Designing a minibinder for a putative pterin-4-alpha-carbinolamine dehydratase

The target is a putative pterin-4-alpha-carbinolamine dehydratase.

Target sequence: MKKLSESEIEKRLEELDGWDYVDGAIETSFEFKNFKDAFSVMTRIAFECESQNHHPDWSNVYNSLNIRLSTHDAEGVTERDFKLAQSIEEIIVSQ

Starting binder: SDEEMVREAERELEALMQRIREEYERARRAGSPGIAKDLEDLYAKAEKTAEMIRELAKNPGDKRAQRAVRRSLVMLAANLMNIIRELEAELAAQ

Folding the sequences together gives this model.
């Protein structure tokens, strides 16, 4: 698993709206209308995480969902993080 | 270009704000005060996004600001569609 350089990460972030590179991870936040919507989206994301065998560091407070992605074994950000981030964005747009 | 992105964001936001106002009136006419409140809250978020776009227009090449604007627009649209779906479900039940 190849750790991406900061310049590679920034280039990839140009095509992934709403994500930032912070402290060794890519991260974003979503604000939903209420808890029910946030939890429903989290459930769909969880199934995708299992499918990819890659899981976020995330937290939810009421309607707010914060997500951080990195690859522990690489001690940084890899292509797996961007693949999952793209899948998360597709889930958001679809519902 | 960066300047075209800002203009497109402005157009997208105006369309969202217009649709929010239309759905607000539909919710009011339908007697759905909870949904109307949700649309008021969404409109307030749209106003904050407008401020973000105005700041971005001062420095269109600010990549962090560009990403923040795009995030906000995506969430406004997604939240609006969920609210519209709830209003239509409520109307169909009557």
């Amino acid at each position: 698993m190849k750790k991406l350089s900061e310049s590679e990460i920034e280039k990839r972030l140009e095509e992934l709206d709403g994500w930032d590179y912070v402290d060794g991870a890519i991260e974003t936040s979503f604000e939903f209308k209420n808890f029910k919507d946030a939890f429903s989206v989290m459930t769909r994301i969880a199934f995708e995480c299992e499918s990819q065998n890659h899981h976020p560091d995330w937290s939810n407070v009421y309607n707010s969902l914060n997500i951080r992605l990195s690859t522990h074994d690489a001690e940084g950000v890899t292509e797996r993080d961007f693949k999952l981030a793209q899948s998360i964005e597709e889930i958001i747009v679809s519902q | 270009s960066d300047e075209e992105m800002v203009r497109e964001a402005e157009r997208e936001l105006e369309a969202l704000m217009q649709r929010i106002r239309e759905e607000y009136e539909r919710a009011r006419r339908a007697g759905s005060p909870g949904i109307a409140k949700d649309l008021e809250d969404l409109y307030a978020k749209a106003e904050k996004t407008a401020e973000m776009i105005r700041e971005l227009a001062k420095n269109p090449g600010d990549k962090r600001a560009q990403r923040a604007v795009r995030r906000s627009l995506v969430m406004l649209a997604a939240n609006l569609m969920n609210i519209i779906r709830e209003l239509e479900a409520e109307l169909a039940a009557q």

All structures and outcomes here are computed predictions, and none has been tested by experiment.

Do R70E and R85K, both in the binder's third helix, reduce affinity relative to the starting design?

Prediction: Yes, they reduce it. Binder R70 lies against target D17 in a salt bridge, while binder R85 only grazes target Q95. The new design cannot be placed reliably, but an acid facing D17 is the likelier problem. The starting design remains the parent, the best so far, on which the next substitutions are made.

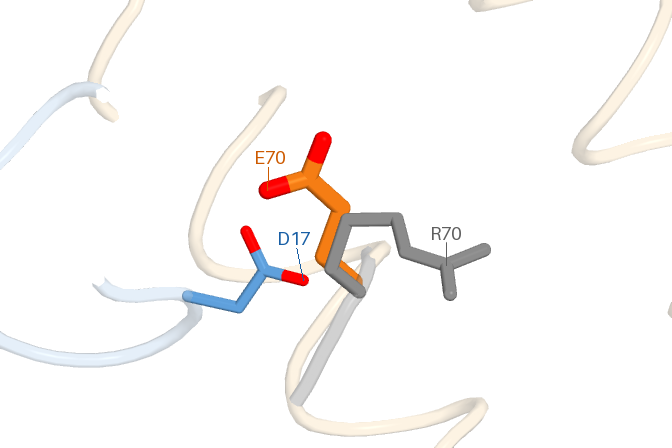
R70E beside target D17, with the old side chain gray, the new one orange and the target blue. The close-ups each come from a single predicted structure, whose polar contacts are dashed; the text goes by what most predictions agree on, which may be fewer bonds.

How would you characterise the impact of R67W and R71G, in helix 3, on the bound state?

Prediction: It is destabilised. In the parent, R67 pairs with target D20. Binder R71 hydrogen-bonds to target T28 and the D17 backbone, rests on G18 and F30, and forms a salt bridge with E89. The new pose is uncertain, but tryptophan has no charge and glycine no side chain to replace these contacts. Neither is kept.

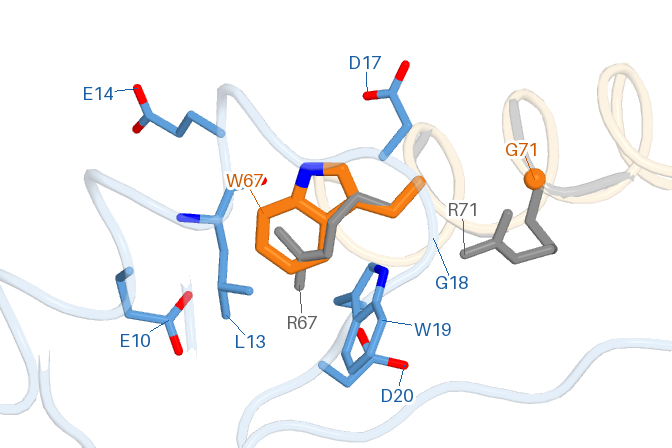
R67W and R71G laid onto the parent's pose, near target L13, D17, G18 and D20.

What do R64N and M75W, also in helix 3, mean for target engagement?

Prediction: Probably much weaker engagement. Binder R64 forms a salt bridge with target D20, and binder M75 nestles against target F30 and F32. Asparagine gives up the charge, and rigid tryptophan may not fit where flexible methionine does. No dependable pose shows which matters more, and the parent stays.

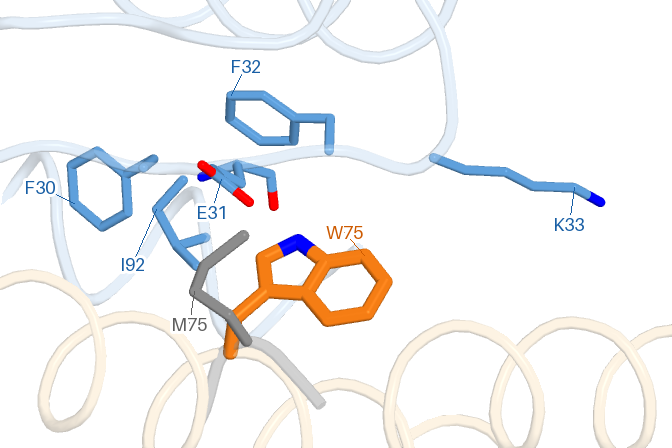
M75W with target F30, F32 and I92.

Do the helix 3 substitutions R71K and M81R damage binding?

Prediction: They don't; binding improves. Binder K71 still reaches target D17, G18, T28 and F30, but loses the E89 salt bridge and bonds to the backbone of S29 instead of D17. Binder M81 has no lasting contact, whereas R81 hydrogen-bonds to the target backbone at V93 and Q95. Binder R67 also settles against target L13. The new anchor at 81 plausibly drives the gain, though it is not tested alone. This design becomes the parent.

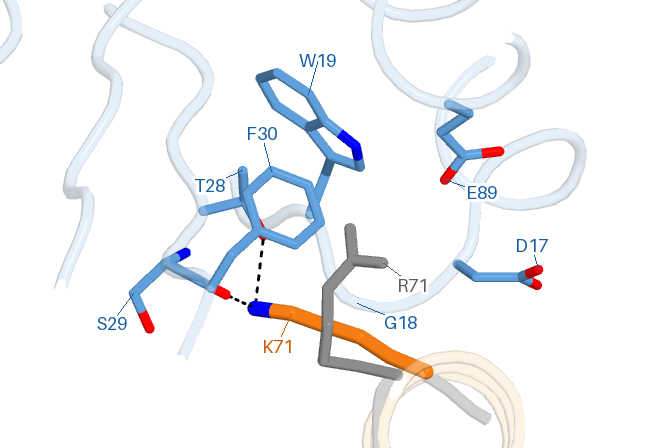
R71K among target D17, T28, S29, F30 and E89.

True or false: with K71H and I83V in helix 3, the binder no longer binds as well as the parent?

Prediction: True, it binds far less well. Binder K71 reaches target T28 and S29 on a strand, and binder I83 leans on target K33. Both replacements are shorter and may fall short of these partners, although the new placement is unclear. Both are dropped.

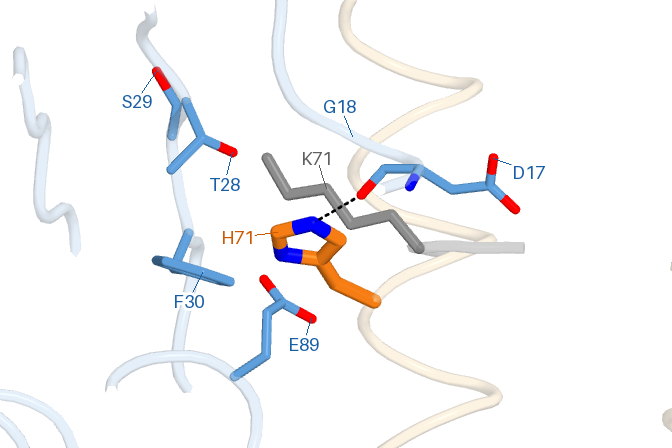
K71H with target D17, T28, S29 and F30.

Does combining R64N with K71N, along the same helix, reduce affinity?

Prediction: Yes, sharply. The parent uses R64 to pair with target D20, and K71 to bond with target T28 and S29. No trustworthy complex emerges. Asparagine can form hydrogen bonds, but probably lacks the reach and positive charge that suit this acidic region. The parent is unchanged.

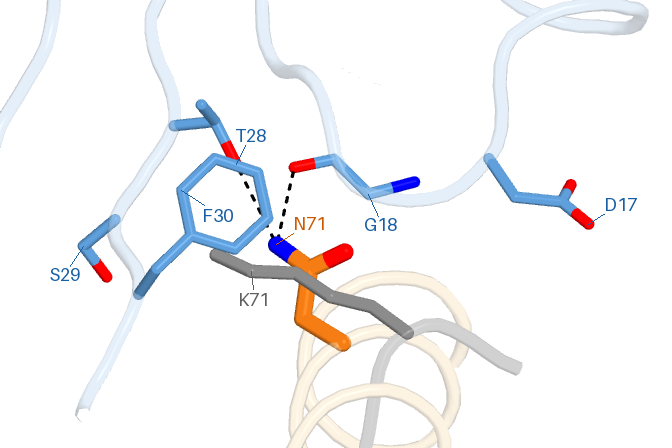
K71N with target D17, G18, T28 and F30.

How do N82R and E86Y, late in helix 3, affect the bound state?

Prediction: It is greatly destabilised. Binder N82 hydrogen-bonds to target Q95, while binder E86 pairs with target K33 and K36 despite lying near the acidic D37. Removing an acid and adding a base near these lysines may be unfavorable, as may the added bulk, but the pose is too uncertain to tell. Neither carries forward.

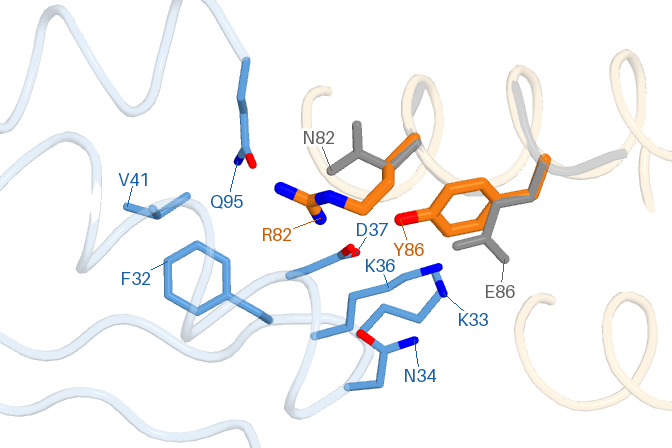
N82R and E86Y laid onto the parent's pose, near target K33, K36, D37 and Q95.

What happens to engagement with R67D, K71T and E86R, all in helix 3?

Prediction: It probably becomes much weaker. In the parent, R67 rests on target L13 and D17, K71 bonds to target T28 and S29, and E86 pairs with target K33 and K36. The design has no reliable pose. Both charge reversals could bring like charges together, and threonine shortens position 71, so no single cause stands out. The parent stays.

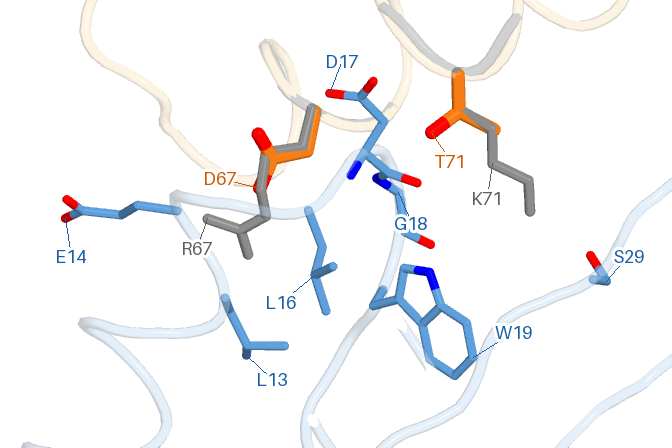
R67D and K71T laid onto the parent's pose, near target L13, D17, G18 and S29.

Is binding damaged by K45I in helix 2 together with E86P in helix 3?

Prediction: It is; binding suffers badly. Binder K45 forms a salt bridge with target E31, as binder E86 does with target K33 and K36, and neither replacement is charged. Proline also lacks the backbone hydrogen that a helix needs and may distort it, though no clear pose confirms this. Both are discarded.

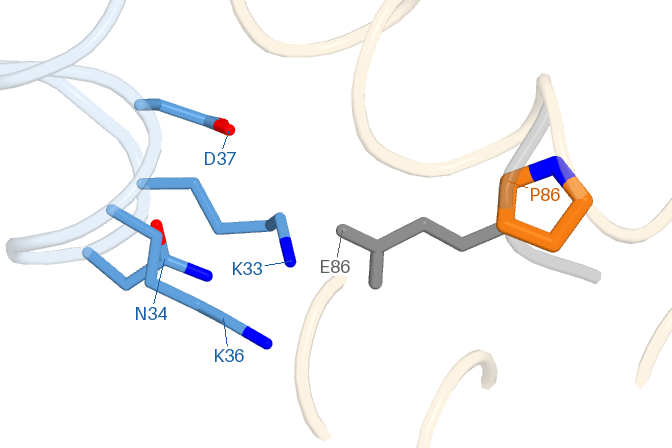
E86P near target K33, K36 and D37.

True or false: with N82S and E86D in helix 3, the binder binds less well than the parent?

Prediction: False; it binds far better. Binder position 82 trades its hydrogen bond to target Q95 for bonds to K33 and D37. Binder D86 keeps the salt bridge to target K33, gives up K36, and no longer sits close to D37. Keeping an acid for K33 while easing repulsion may help, as may serine's new bonds, but the credit cannot be divided. This design is the new parent.

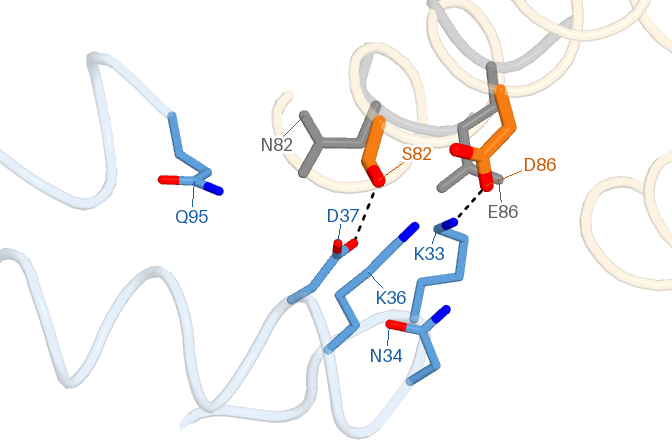
E86D and N82S with target K33, K36, D37 and Q95.

Do D38E in helix 2, with K71R and A78V in helix 3, reduce affinity?

Prediction: No, they raise it. Binder R71 regains the target's E89 salt bridge and D17 backbone bond while keeping the bond to S29. Binder V78 presses against target I92, which alanine hardly reaches. Binder E38 only brushes target K33, but binder N79 and S82 now lie against that lysine. These gains seem to outweigh losing the S82 hydrogen bond to K33 and binder R67's contact with target L13. All three substitutions enter the parent.

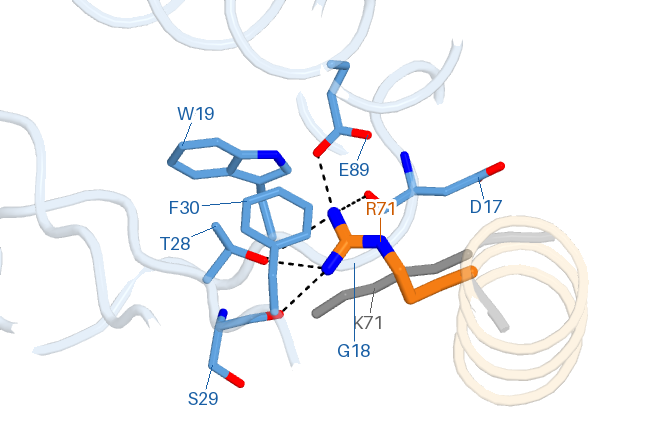
K71R among target D17, T28, S29, F30 and E89.

How would you describe the bound state after N79T and I83Q in helix 3?

Prediction: It is destabilised. Binder T79 and Q83 both still touch target K33, but threonine loses asparagine's hydrogen bonds to the target backbone at E31 and K33, along with its contact with F32. That points to position 79 as the likelier cause. Neither is retained.

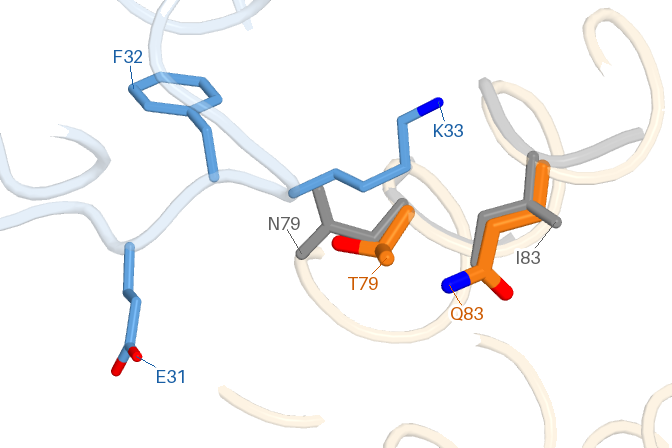
N79T and I83Q with target E31, F32 and K33.

What follows for engagement from K45Y in helix 2 plus R81M and I83E in helix 3?

Prediction: Probably weaker engagement. Binder K45 has only a marginal contact with target E31 to lose, and binder E83 still rests on target K33. Binder M81, however, gives up the backbone bonds to target V93 and Q95. Added contacts from binder R67 to target L13 and binder V78 to target Q95 apparently do not compensate. This again suggests that R81 is useful, and the parent stands.

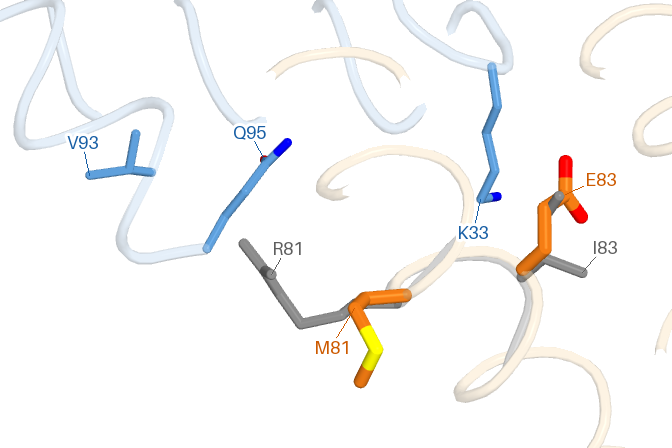
I83E and R81M with target K33, V93 and Q95.

Do R70Y, R71F and N79E, in helix 3, harm binding?

Prediction: They do, severely. In the parent, R70 and R71 form salt bridges with target D17 and E89, and N79 bonds to the target backbone. The design cannot be positioned with confidence, but aromatic rings offer no positive charge, and glutamate lacks asparagine's hydrogen-bond donor. All three are dropped.

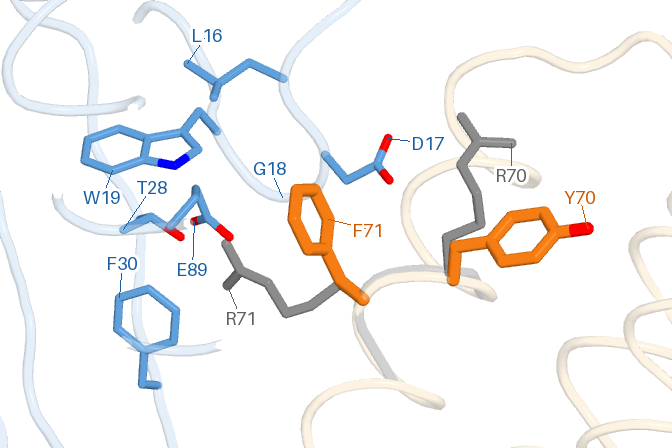
R71F and R70Y laid onto the parent's pose, near target D17, T28, F30 and E89.

True or false: R71Y and N79D, in helix 3, leave the binder binding less well than the parent?

Prediction: True, far less well. Binder Y71 keeps only the contact with target F30. Binder D79 loses asparagine's backbone bonds and brings a negative charge near target D37, while binder R64 loses its salt bridge to target D20. Packing alone seems a poor substitute for these polar contacts, and the parent stays.

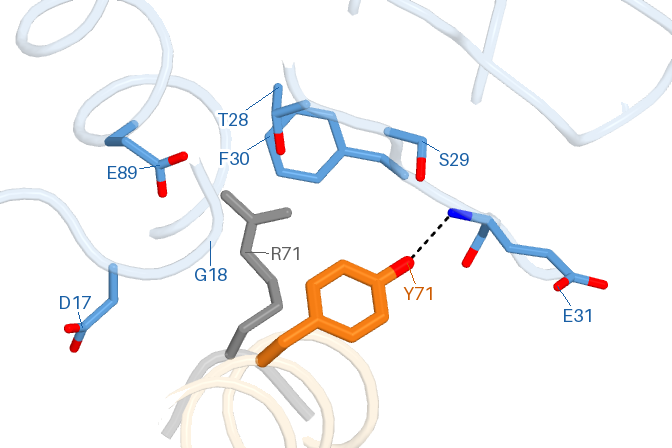
R71Y with target D17, T28, F30 and E89.

Do R67K, N79L and R81I, in helix 3, lower affinity?

Prediction: Yes, greatly. Binder R67 rests on target D17, and lysine preserves its charge. Leucine and isoleucine side chains, however, cannot hydrogen-bond to the target backbone as binder N79 and R81 do. With no reliable pose, that explanation remains an inference. None is kept.

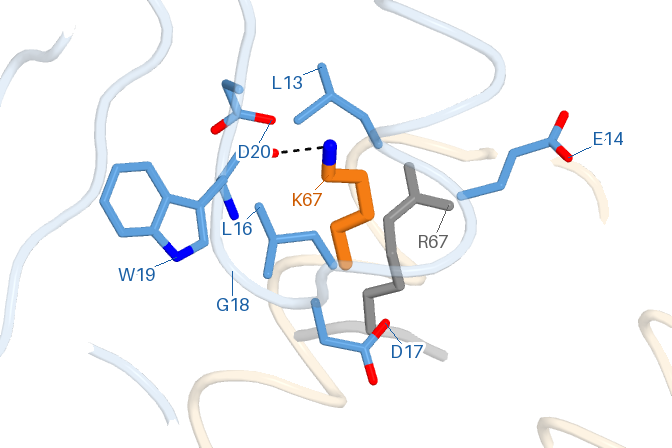
R67K near target L13, D17, G18 and D20.

The best design overall carries D38E, A78V, M81R, N82S and E86D, with arginine restored at 71, and is predicted to bind far better than the start.

Its sequence: SDEEMVREAERELEALMQRIREEYERARRAGSPGIAKELEDLYAKAEKTAEMIRELAKNPGDKRAQRAVRRSLVMLAVNLRSIIRDLEAELAAQ

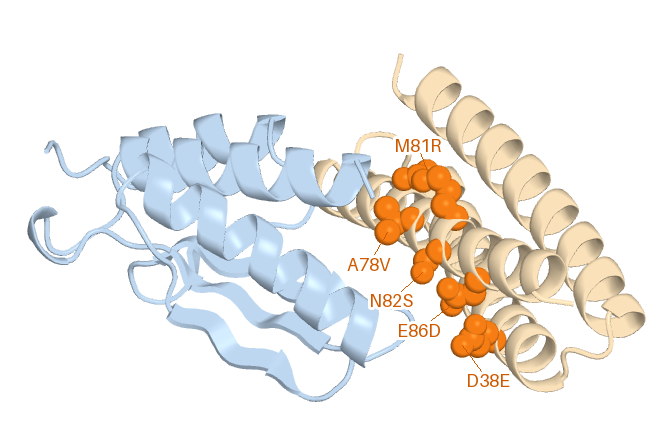
The whole complex, with the target pale blue, the binder pale orange and side chains that differ from the start as orange spheres.

The predictions favor an interface carried by the binder's third helix, though every preference is inferred from substitutions made in combination. Early in that helix they favor positive side chains: R64 for target D20, R67 and R70 for target D17, and a long, basic residue at 71, where arginine reaches target T28, E89 and nearby backbone. In the middle they favor moderate hydrophobic side chains, with M75 on target F30 and F32 and V78 on target I92. Further along, N79 and R81 supply hydrogen bonds to the target backbone, while small polar S82, hydrophobic I83 and short acidic D86 gather around target K33.

The predictions disfavor designs that put acids near target D17, short or aromatic residues at binder 71, or tryptophan at 75. They also disfavor giving up the hydrogen bonds from 79 and 81, or replacing the acid at 86 with tyrosine, arginine or proline.